Scientist: How does a binder grip a site that mixes aromatic side chains and methionines with clusters of charge and exposed backbone? That is the problem posed by the bacterial protease synthase and sporulation negative regulatory protein PAI 1, here paired with a 75-residue minibinder.

Target: MNITFRQCVSDDIYTLQNFSYRTFNETYINMNTSSNMKAYLEEAFDVNKLRGELADSNSLFYFLYADGELAGYLKLNESAAQTDINDLQSIEIERIYIANEFQGKGLGGVLINKAIDIAKMRKKSYLWLGVWEKNDKAILFYKKNGFEEIGTHSFFMGDEEQTDLIMRKIL

Starting binder: SQAELPDEKVYELRKNLIRGFFGDTPEFDRFFGSDDPDVARELRAKLGKTEKGRRLFDNFLRQLERFFAGSNLDD

The two are predicted to dock like this:
């Protein structure tokens, strides 16, 4: 399997929008979402929001190609674009997705290794990410790839609390 | 795994988003209680008009993304 990466540029905006929606929706495929929730998900990947993120020099998007087919993508944040930890010596993995037909092929590890390479090239000391505390499958995947739990962050929306783990890989 | 909770989580996050913007008002009842895609698009347009609405929607998306983070990366 031939693996290549390409950094997204502004001309990639519609491809990025379509693929981001697709991969997010595929993650939801076993949810009994209502039709109005589907409209919400279409708006989640609003082209103007993504265009702003692409134009931000602190947000980096990369496409993964497997045998010439778009198979996955990364969104990496540094500096002020980071969503919890705001450390100049780190990069956040905010989004990491693989299209359904490319799962089970080791591409999750390939995406993590690309994030590591980018962070090293940018002279960063560590990678970090947030993950829901009860997402055991994802936590196991990140631990297999050298991440460790270093803290938590709680979100409150009304009376509801969501606690995320903050996981870090030292480089 | 918490896969059996996705609909419950989406339901709660959507409720919190709409209540956070409108409060406990007839507008909340209308937007939360409707399955009509045109109503959902109207809601998204209203959220986009103010900084408060945009922040609430961004938080909604972030919580969804972290809820599902890495769940499709099984090697």
């Amino acid at each position: 399997m031939n693996i290549t990466f390409r950094q997204c540029v502004s001309d990639d905006i519609y491809t990025l929008q379509n693929f981001s929606y697709r991969t997010f929706n595929e993650t939801y495929i076993n949810m009994n979402t209502s039709s109005n929730m589907k409209a919400y998900l279409e708006e989640a990947f609003d082209v103007n929001k993504l265009r702003g993120e692409l134009a931000d020099s602190n947000s980096l998007f990369y496409f993964l190609y497997a045998d010439g087919e778009l198979a996955g993508y990364l969104k990496l944040n540094e500096s002020a674009a980071q969503t919890d930890i705001n450390d100049l010596q780190s990069i956040e993995i905010e989004r990491i997705y693989i299209a359904n037909e490319f799962q089970g092929k080791g591409l999750g590890g390939v995406l993590i290794n690309k994030a590591i390479d980018i962070a090293k090239m940018r002279k960063k000391s560590y990678l970090w990410l947030g993950v829901w505390e009860k997402n055991d499958k994802a936590i196991l995947f990140y631990k297999k790839n050298g991440f460790e739990e270093i803290g938590t962050h709680s979100f409150f929306m009304g009376d509801e609390e969501q606690t995320d783990l903050i996981m870090r890989k030292i480089l | 795994s918490q896969a059996e909770l996705p609909d419950e989580k989406v339901y709660e996050l959507r409720k919190n988003l709409i209540r956070g913007f409108f409060g406990d008002t007839p507008e909340f009842d209308r937007f939360f209680g409707s399955d009509d895609p045109d109503v959902a698009r109207e809601l998204r347009a209203k959220l986009g008009k103010t900084e408060k609405g945009r922040r609430l929607f961004d938080n909604f998306l972030r919580q969804l993304e972290r809820f599902f983070a890495g769940s499709n990366l099984d090697d």

Colleague: Nothing here is measured: structures and outcomes alike are computed. Each variant carries swaps in the binder and is compared with the parent, the best design so far.

Scientist: Will the target be bound less tightly after glutamate 65 to tyrosine?

Colleague: No, about equally tightly, by prediction. In helix 4, Glu65 forms a salt bridge with the target's Arg95 but lies near its like-charged Glu94. Tyrosine trades both for packing against target Phe45 and Arg95 and a hydrogen bond to the Ala44 backbone. Gains and losses may cancel, and Glu65 stays.

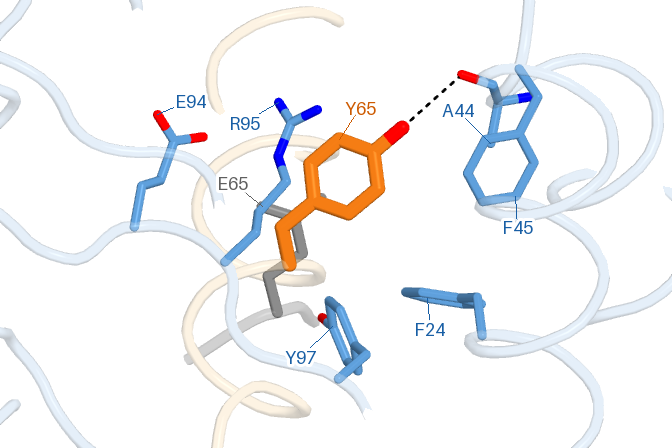
Glutamate 65 to tyrosine, with the old side chain gray, the new one orange, and target residues including Phe45, Glu94 and Arg95 blue. These views use one predicted model apiece and draw its polar contacts as dashes; some don't hold up in repeat predictions, and the text doesn't count them.

Scientist: How does aspartate 74 to alanine affect the bound state?

Colleague: The modelled bound state is essentially unaltered. This tail position loses a salt bridge to target Lys137 and a backbone hydrogen bond to Gly104, suggesting that neither contributes much. The parent stands.

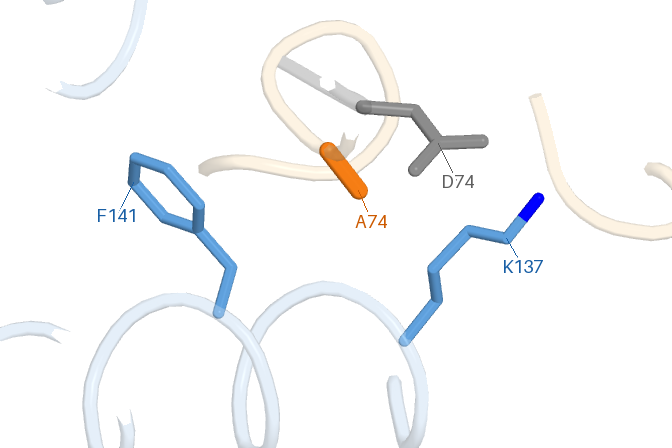
Aspartate 74 to alanine, beside target Lys137 and Phe141.

Scientist: With leucine 73 to tryptophan, would the binder hold on more firmly?

Colleague: No, about as firmly as before, in the prediction. The tail's Leu73 rests against target Ile96, Ile98 and Phe141. Tryptophan also reaches Gly108 and Tyr142 there without evident benefit, so leucine remains.

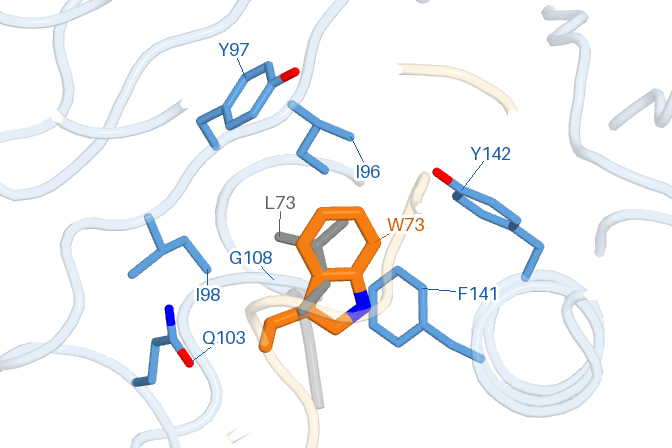
Leucine 73 to tryptophan, among target Ile96, Ile98, Phe141 and Tyr142.

Scientist: Is the target bound less tightly after aspartate 35 to valine plus arginine 41 to asparagine?

Colleague: Yes, weaker binding is predicted. Asp35, in a loop, only grazes target Asn36, and Arg41 in helix 3 skims target Ala39 and Glu42. The variant cannot be placed reliably, so the cause is unclear. Neither swap is kept.

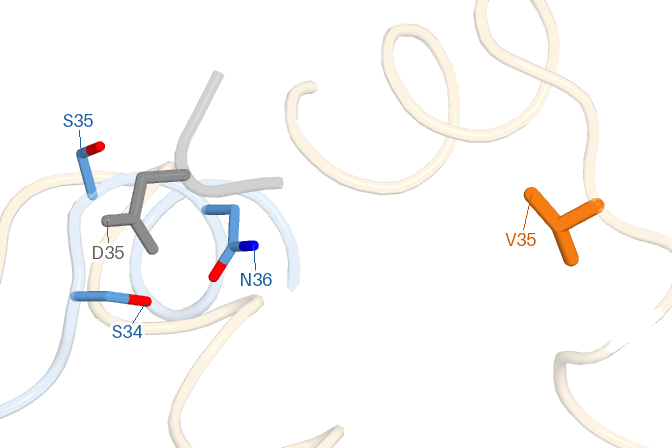
Aspartate 35 to valine near target Ser34, Ser35 and Asn36, with the variant laid onto the parent's pose.

Scientist: What do aspartate 7 to histidine and asparagine 72 to valine together do to the bound state?

Colleague: They are predicted to destabilise it, and are dropped. Asp7 in helix 1 makes only glancing contact, while the tail's Asn72 hydrogen-bonds to the backbone of target Ile98. Valine's side chain cannot do that, but the variant's pose is uncertain and either swap could be responsible.

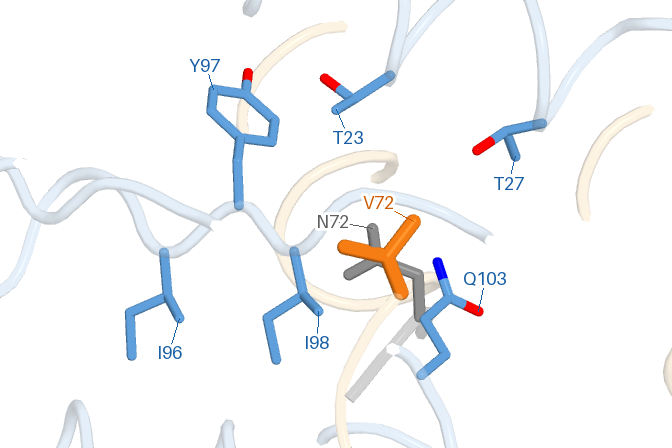
Asparagine 72 to valine, near target Thr27, Ile98 and Gln103.

Scientist: Would leucine 61 to tyrosine with phenylalanine 67 to serine give a firmer hold?

Colleague: No, the expected hold is about the same. In helix 4, Tyr61 keeps leucine's contact with target Ala44 and adds Phe24 and Phe45, while Ser67 still meets target Trp132. Opposing effects could be hidden in the pair. The parent is unchanged.

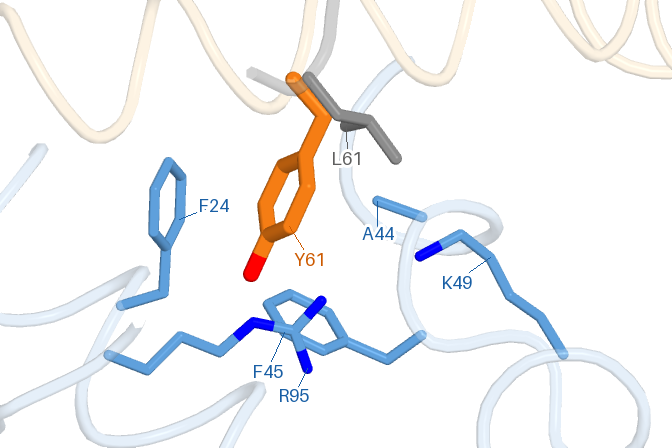
Leucine 61 to tyrosine, beside target Phe24, Ala44 and Phe45.

Scientist: Will binding be looser after serine 34 to threonine and aspartate 36 to histidine?

Colleague: Yes, looser by prediction, so both are set aside. In this binder loop, the Ser34 backbone hydrogen-bonds to target Asn36, and Asp36 has no lasting partner. The loop's shape may be disturbed, but there is no trustworthy pose to show it.

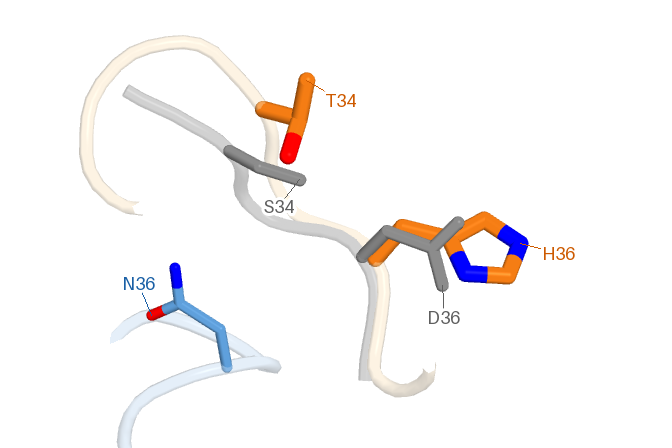
Serine 34 to threonine and aspartate 36 to histidine near target Asn36, with the variant laid onto the parent's pose.

Scientist: How would you characterise the bound state after leucine 73 to valine and aspartate 74 to glutamine?

Colleague: Much the same, as modelled. Valine keeps leucine's three hydrophobic partners, and glutamine gives up the salt bridge to target Lys137. Position 73 seems to accept hydrophobic side chains of several sizes. The parent stays.

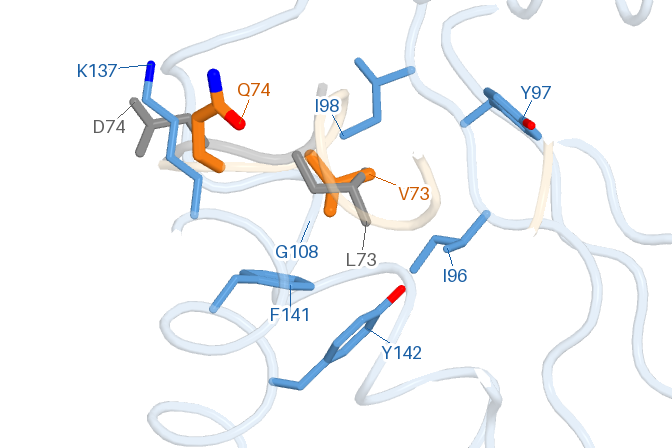
Leucine 73 to valine and aspartate 74 to glutamine, by target Ile96, Ile98, Lys137 and Phe141.

Scientist: Would the binder grip more firmly with glutamine 2 to glutamate and aspartate 7 to glutamate?

Colleague: No, the computed grip hardly changes, and neither is adopted. Near the binder's amino terminus, position 2 loses a faint touch on target Lys134, while position 7 still brushes target Met31. Both look peripheral in this parent.

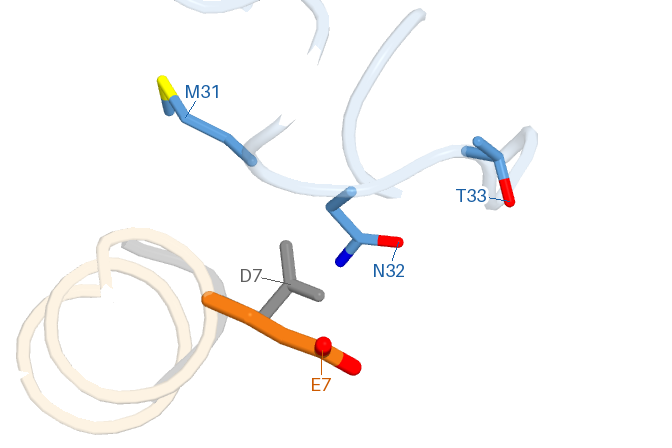
Aspartate 7 to glutamate, near target Met31, Asn32 and Thr33.

Scientist: Will the target be bound less tightly after phenylalanine 67 to valine?

Colleague: No, far more tightly, the prediction says, and this becomes the parent. Like phenylalanine, Val67 lies against target Trp132 and hydrogen-bonds through its backbone to target Asn135. Elsewhere, binder Glu4 gains a salt bridge to target Lys134, Pro6 reaches target Trp132, and Asp7 bonds to target Ser34. A smaller hydrophobic side chain may let helix 1 settle closer. Serine is small too, but polar, and its variant carries a second swap.

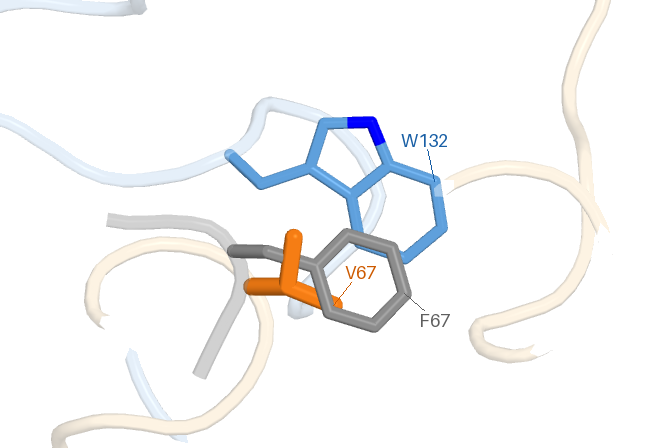
Phenylalanine 67 to valine, against target Trp132.

Scientist: What is the impact of aspartate 7 to alanine on the bound state?

Colleague: The predicted bound state is destabilised. Asp7 now rests on target Thr33 and hydrogen-bonds to both the side chain and backbone of target Ser34. Alanine loses these contacts, and the binder's Glu4 salt bridge goes too, which plausibly explains the decline. Aspartate stays.

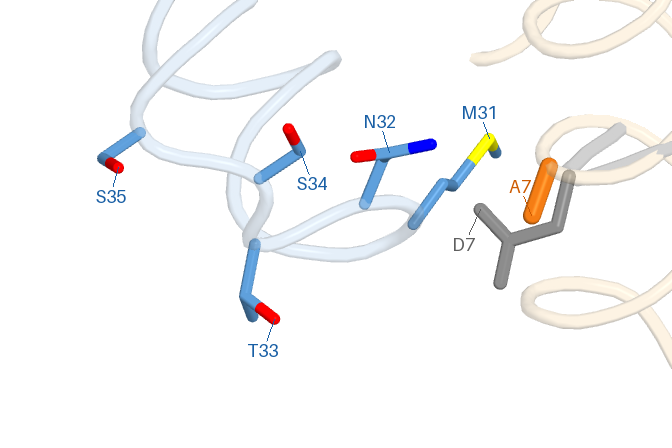
Aspartate 7 to alanine, beside target Met31, Thr33 and Ser34.

Scientist: If the binder carried phenylalanine 57 to leucine, would it hold more firmly?

Colleague: Yes, more firmly as modelled, making this the new parent. In helix 4, Leu57 keeps contact with target Glu43 but leaves Tyr40, while binder Ser34, Asp35 and Ala40 gain contacts with the target's Ser35 and Asn36. Less bulk may allow the binder to shift. Asp7 loses its hydrogen bonds, so they seem not to be essential in every pose.

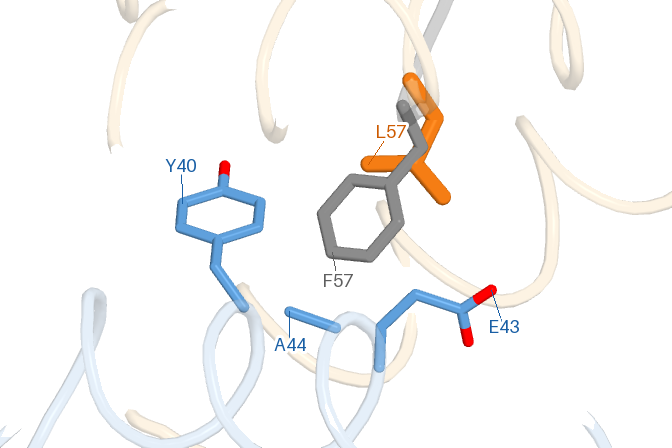
Phenylalanine 57 to leucine, by target Tyr40, Glu43 and Ala44.

Scientist: Does proline 37 to glutamate leave the target less tightly bound?

Colleague: Yes, less tightly, by prediction. Pro37 in helix 3 only skims target Ser35. Glutamate reaches target Lys38 but also approaches the negative Glu42, and the binder's neighbouring loop loses two backbone hydrogen bonds to the target. Repulsion or lost rigidity could be the cause, and proline remains.

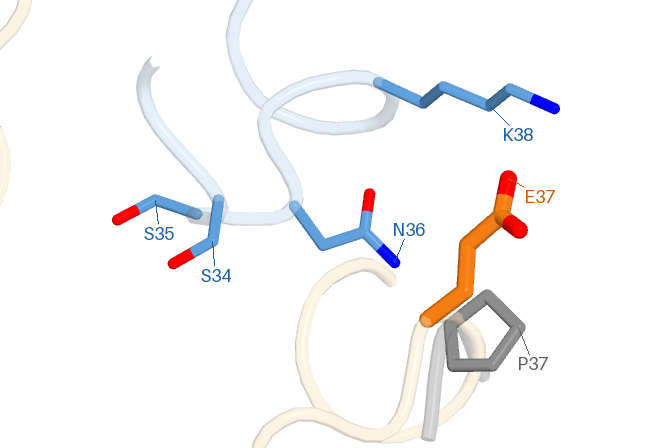
Proline 37 to glutamate, near target Ser35, Asn36 and Lys38.

Scientist: How does the bound state respond to glutamate 12 to serine with leucine 13 to threonine?

Colleague: It is greatly destabilised in the prediction, and the pair is dropped. In helix 1, both original residues graze target Gln162, and Leu13 also its Met157. Serine has no steady partner and threonine just brushes target Trp132. Such faint contacts do not explain so large a loss, though both replacements generally suit a helix less well.

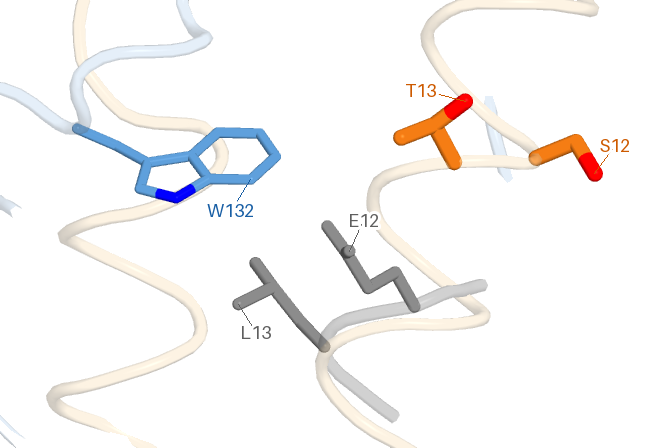
Leucine 13 to threonine and glutamate 12 to serine near target Trp132, with the parent binder laid onto the new pose.

Scientist: Would leucine 61 to phenylalanine make the hold firmer?

Colleague: No, the expected hold is less firm, so leucine stays. Both side chains meet target Tyr40, Glu43 and Ala44, but the binder loses contacts with target Ser35 and Asn36. The ring may nudge it out of position. That would depend on context, since tyrosine here is tolerated alongside Ser67 in the starting design.

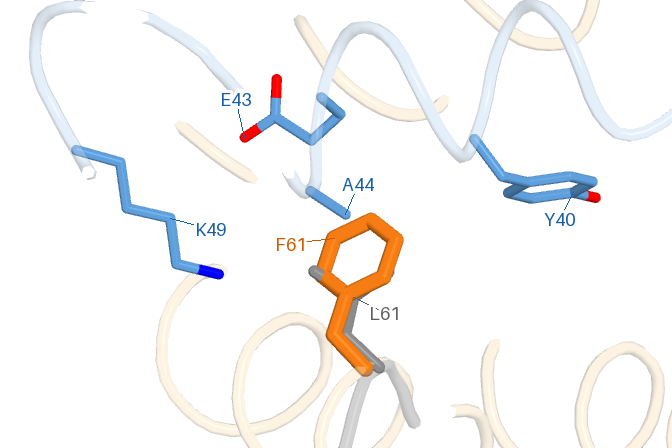
Leucine 61 to phenylalanine, against target Tyr40, Glu43 and Ala44.

Scientist: Will the target be held less tightly after lysine 9 to isoleucine?

Colleague: Yes, far less tightly, as computed. Lys9 in helix 1 lies against target Trp132 and hydrogen-bonds to Gln162. Isoleucine keeps the tryptophan contact and adds target Met157, but cannot form that bond, and binder Pro6 leaves Trp132. A long side chain with a polar tip seems to fit better, and lysine is retained.

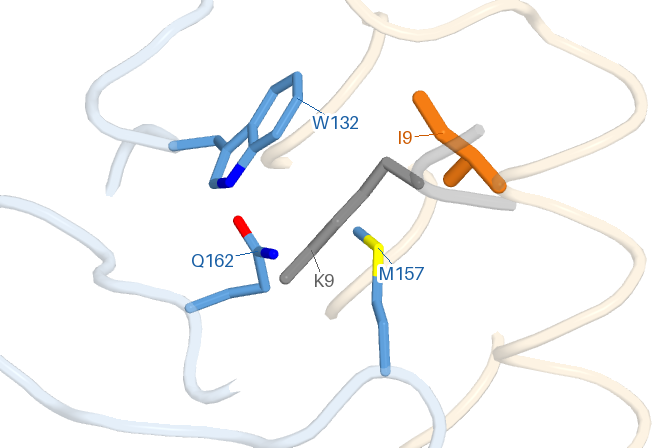
Lysine 9 to isoleucine, among target Trp132, Met157 and Gln162.

Scientist: How would you characterise the impact of arginine 44 to isoleucine with glycine 48 to lysine?

Colleague: The modelled bound state is stabilised, and both swaps pass into the parent. In helix 3, Lys48 takes over Arg44's salt bridge to target Glu43, from a position where glycine has no steady contact. Ile44 spreads across target Ala39, Tyr40 and Glu43, and binder Asp7 regains its hydrogen bonds. Dividing packing and charge pairing between two residues may help, but neither swap can be credited alone.

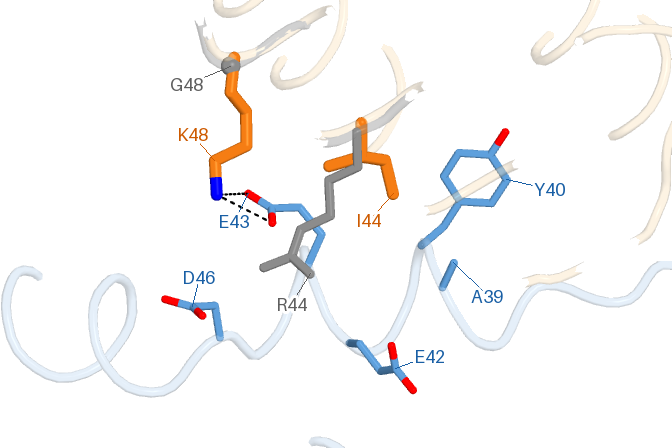
Arginine 44 to isoleucine and glycine 48 to lysine, by target Ala39, Tyr40 and Glu43.

Scientist: With asparagine 72 to proline, would the binder hold on more firmly?

Colleague: No, far less firmly, according to the prediction. In this parent, Asn72 hydrogen-bonds to target Thr27 and the Ile98 backbone, and through its own backbone to target Gln103. Proline merely brushes Ile98. It has no hydrogen-bond donor and constrains the backbone, which probably undoes this anchor. Asparagine stays.

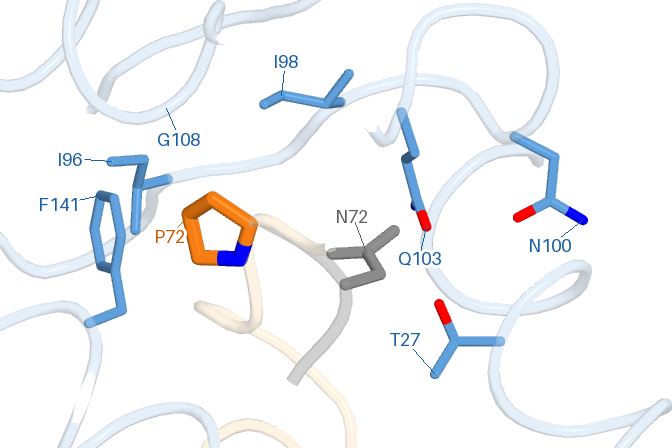
Asparagine 72 to proline, near target Thr27, Ile98 and Gln103.

Scientist: Which design is best overall?

Colleague: The one combining phenylalanine 67 to valine, phenylalanine 57 to leucine, arginine 44 to isoleucine and glycine 48 to lysine. It is predicted to bind far better than the start, with a confidently modelled interface.

Final binder: SQAELPDEKVYELRKNLIRGFFGDTPEFDRFFGSDDPDVARELIAKLKKTEKGRRLLDNFLRQLERVFAGSNLDD

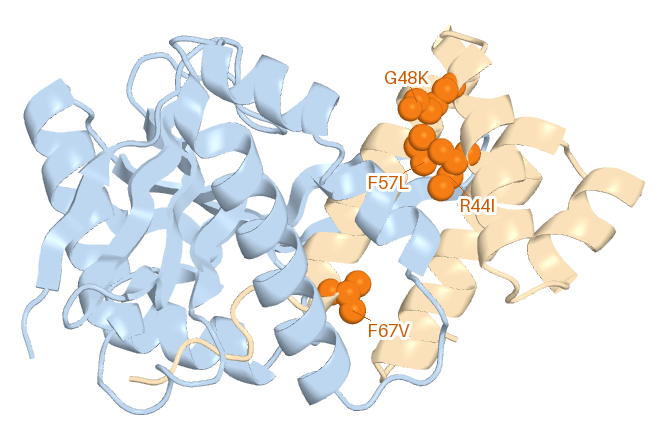
The whole final complex, with the target pale blue, the binder pale orange, and side chains that differ from the start as orange spheres.

Scientist: So what does this target want from a binder?

Colleague: The predictions favour moderately sized aliphatic side chains on helix 4: Val67 against target Trp132, and Leu57 and Leu61 against the target helix bearing Glu43. That same helix suits the binder's Ile44 and Lys48 as a pair. Binder Arg66 meets the target's acidic Asp84, Glu92 and Asp164, and binder Phe60 and Phe68 cover aromatic and methionine patches, though no variant tests those three positions.

The predictions also favour polar partners: Lys9 near target Trp132 and Gln162, Asn72 at target Thr27 and Ile98, and, depending on the pose, Asp7 at target Ser34. Binder position 73 accepts various hydrophobic residues, and 74 needs no charge. They argue against phenylalanine at 57, 61 or 67, glutamate at 37, proline at 72, serine and threonine together at 12 and 13, and trading the hydrogen bonds at 7 or 9 for nonpolar contact.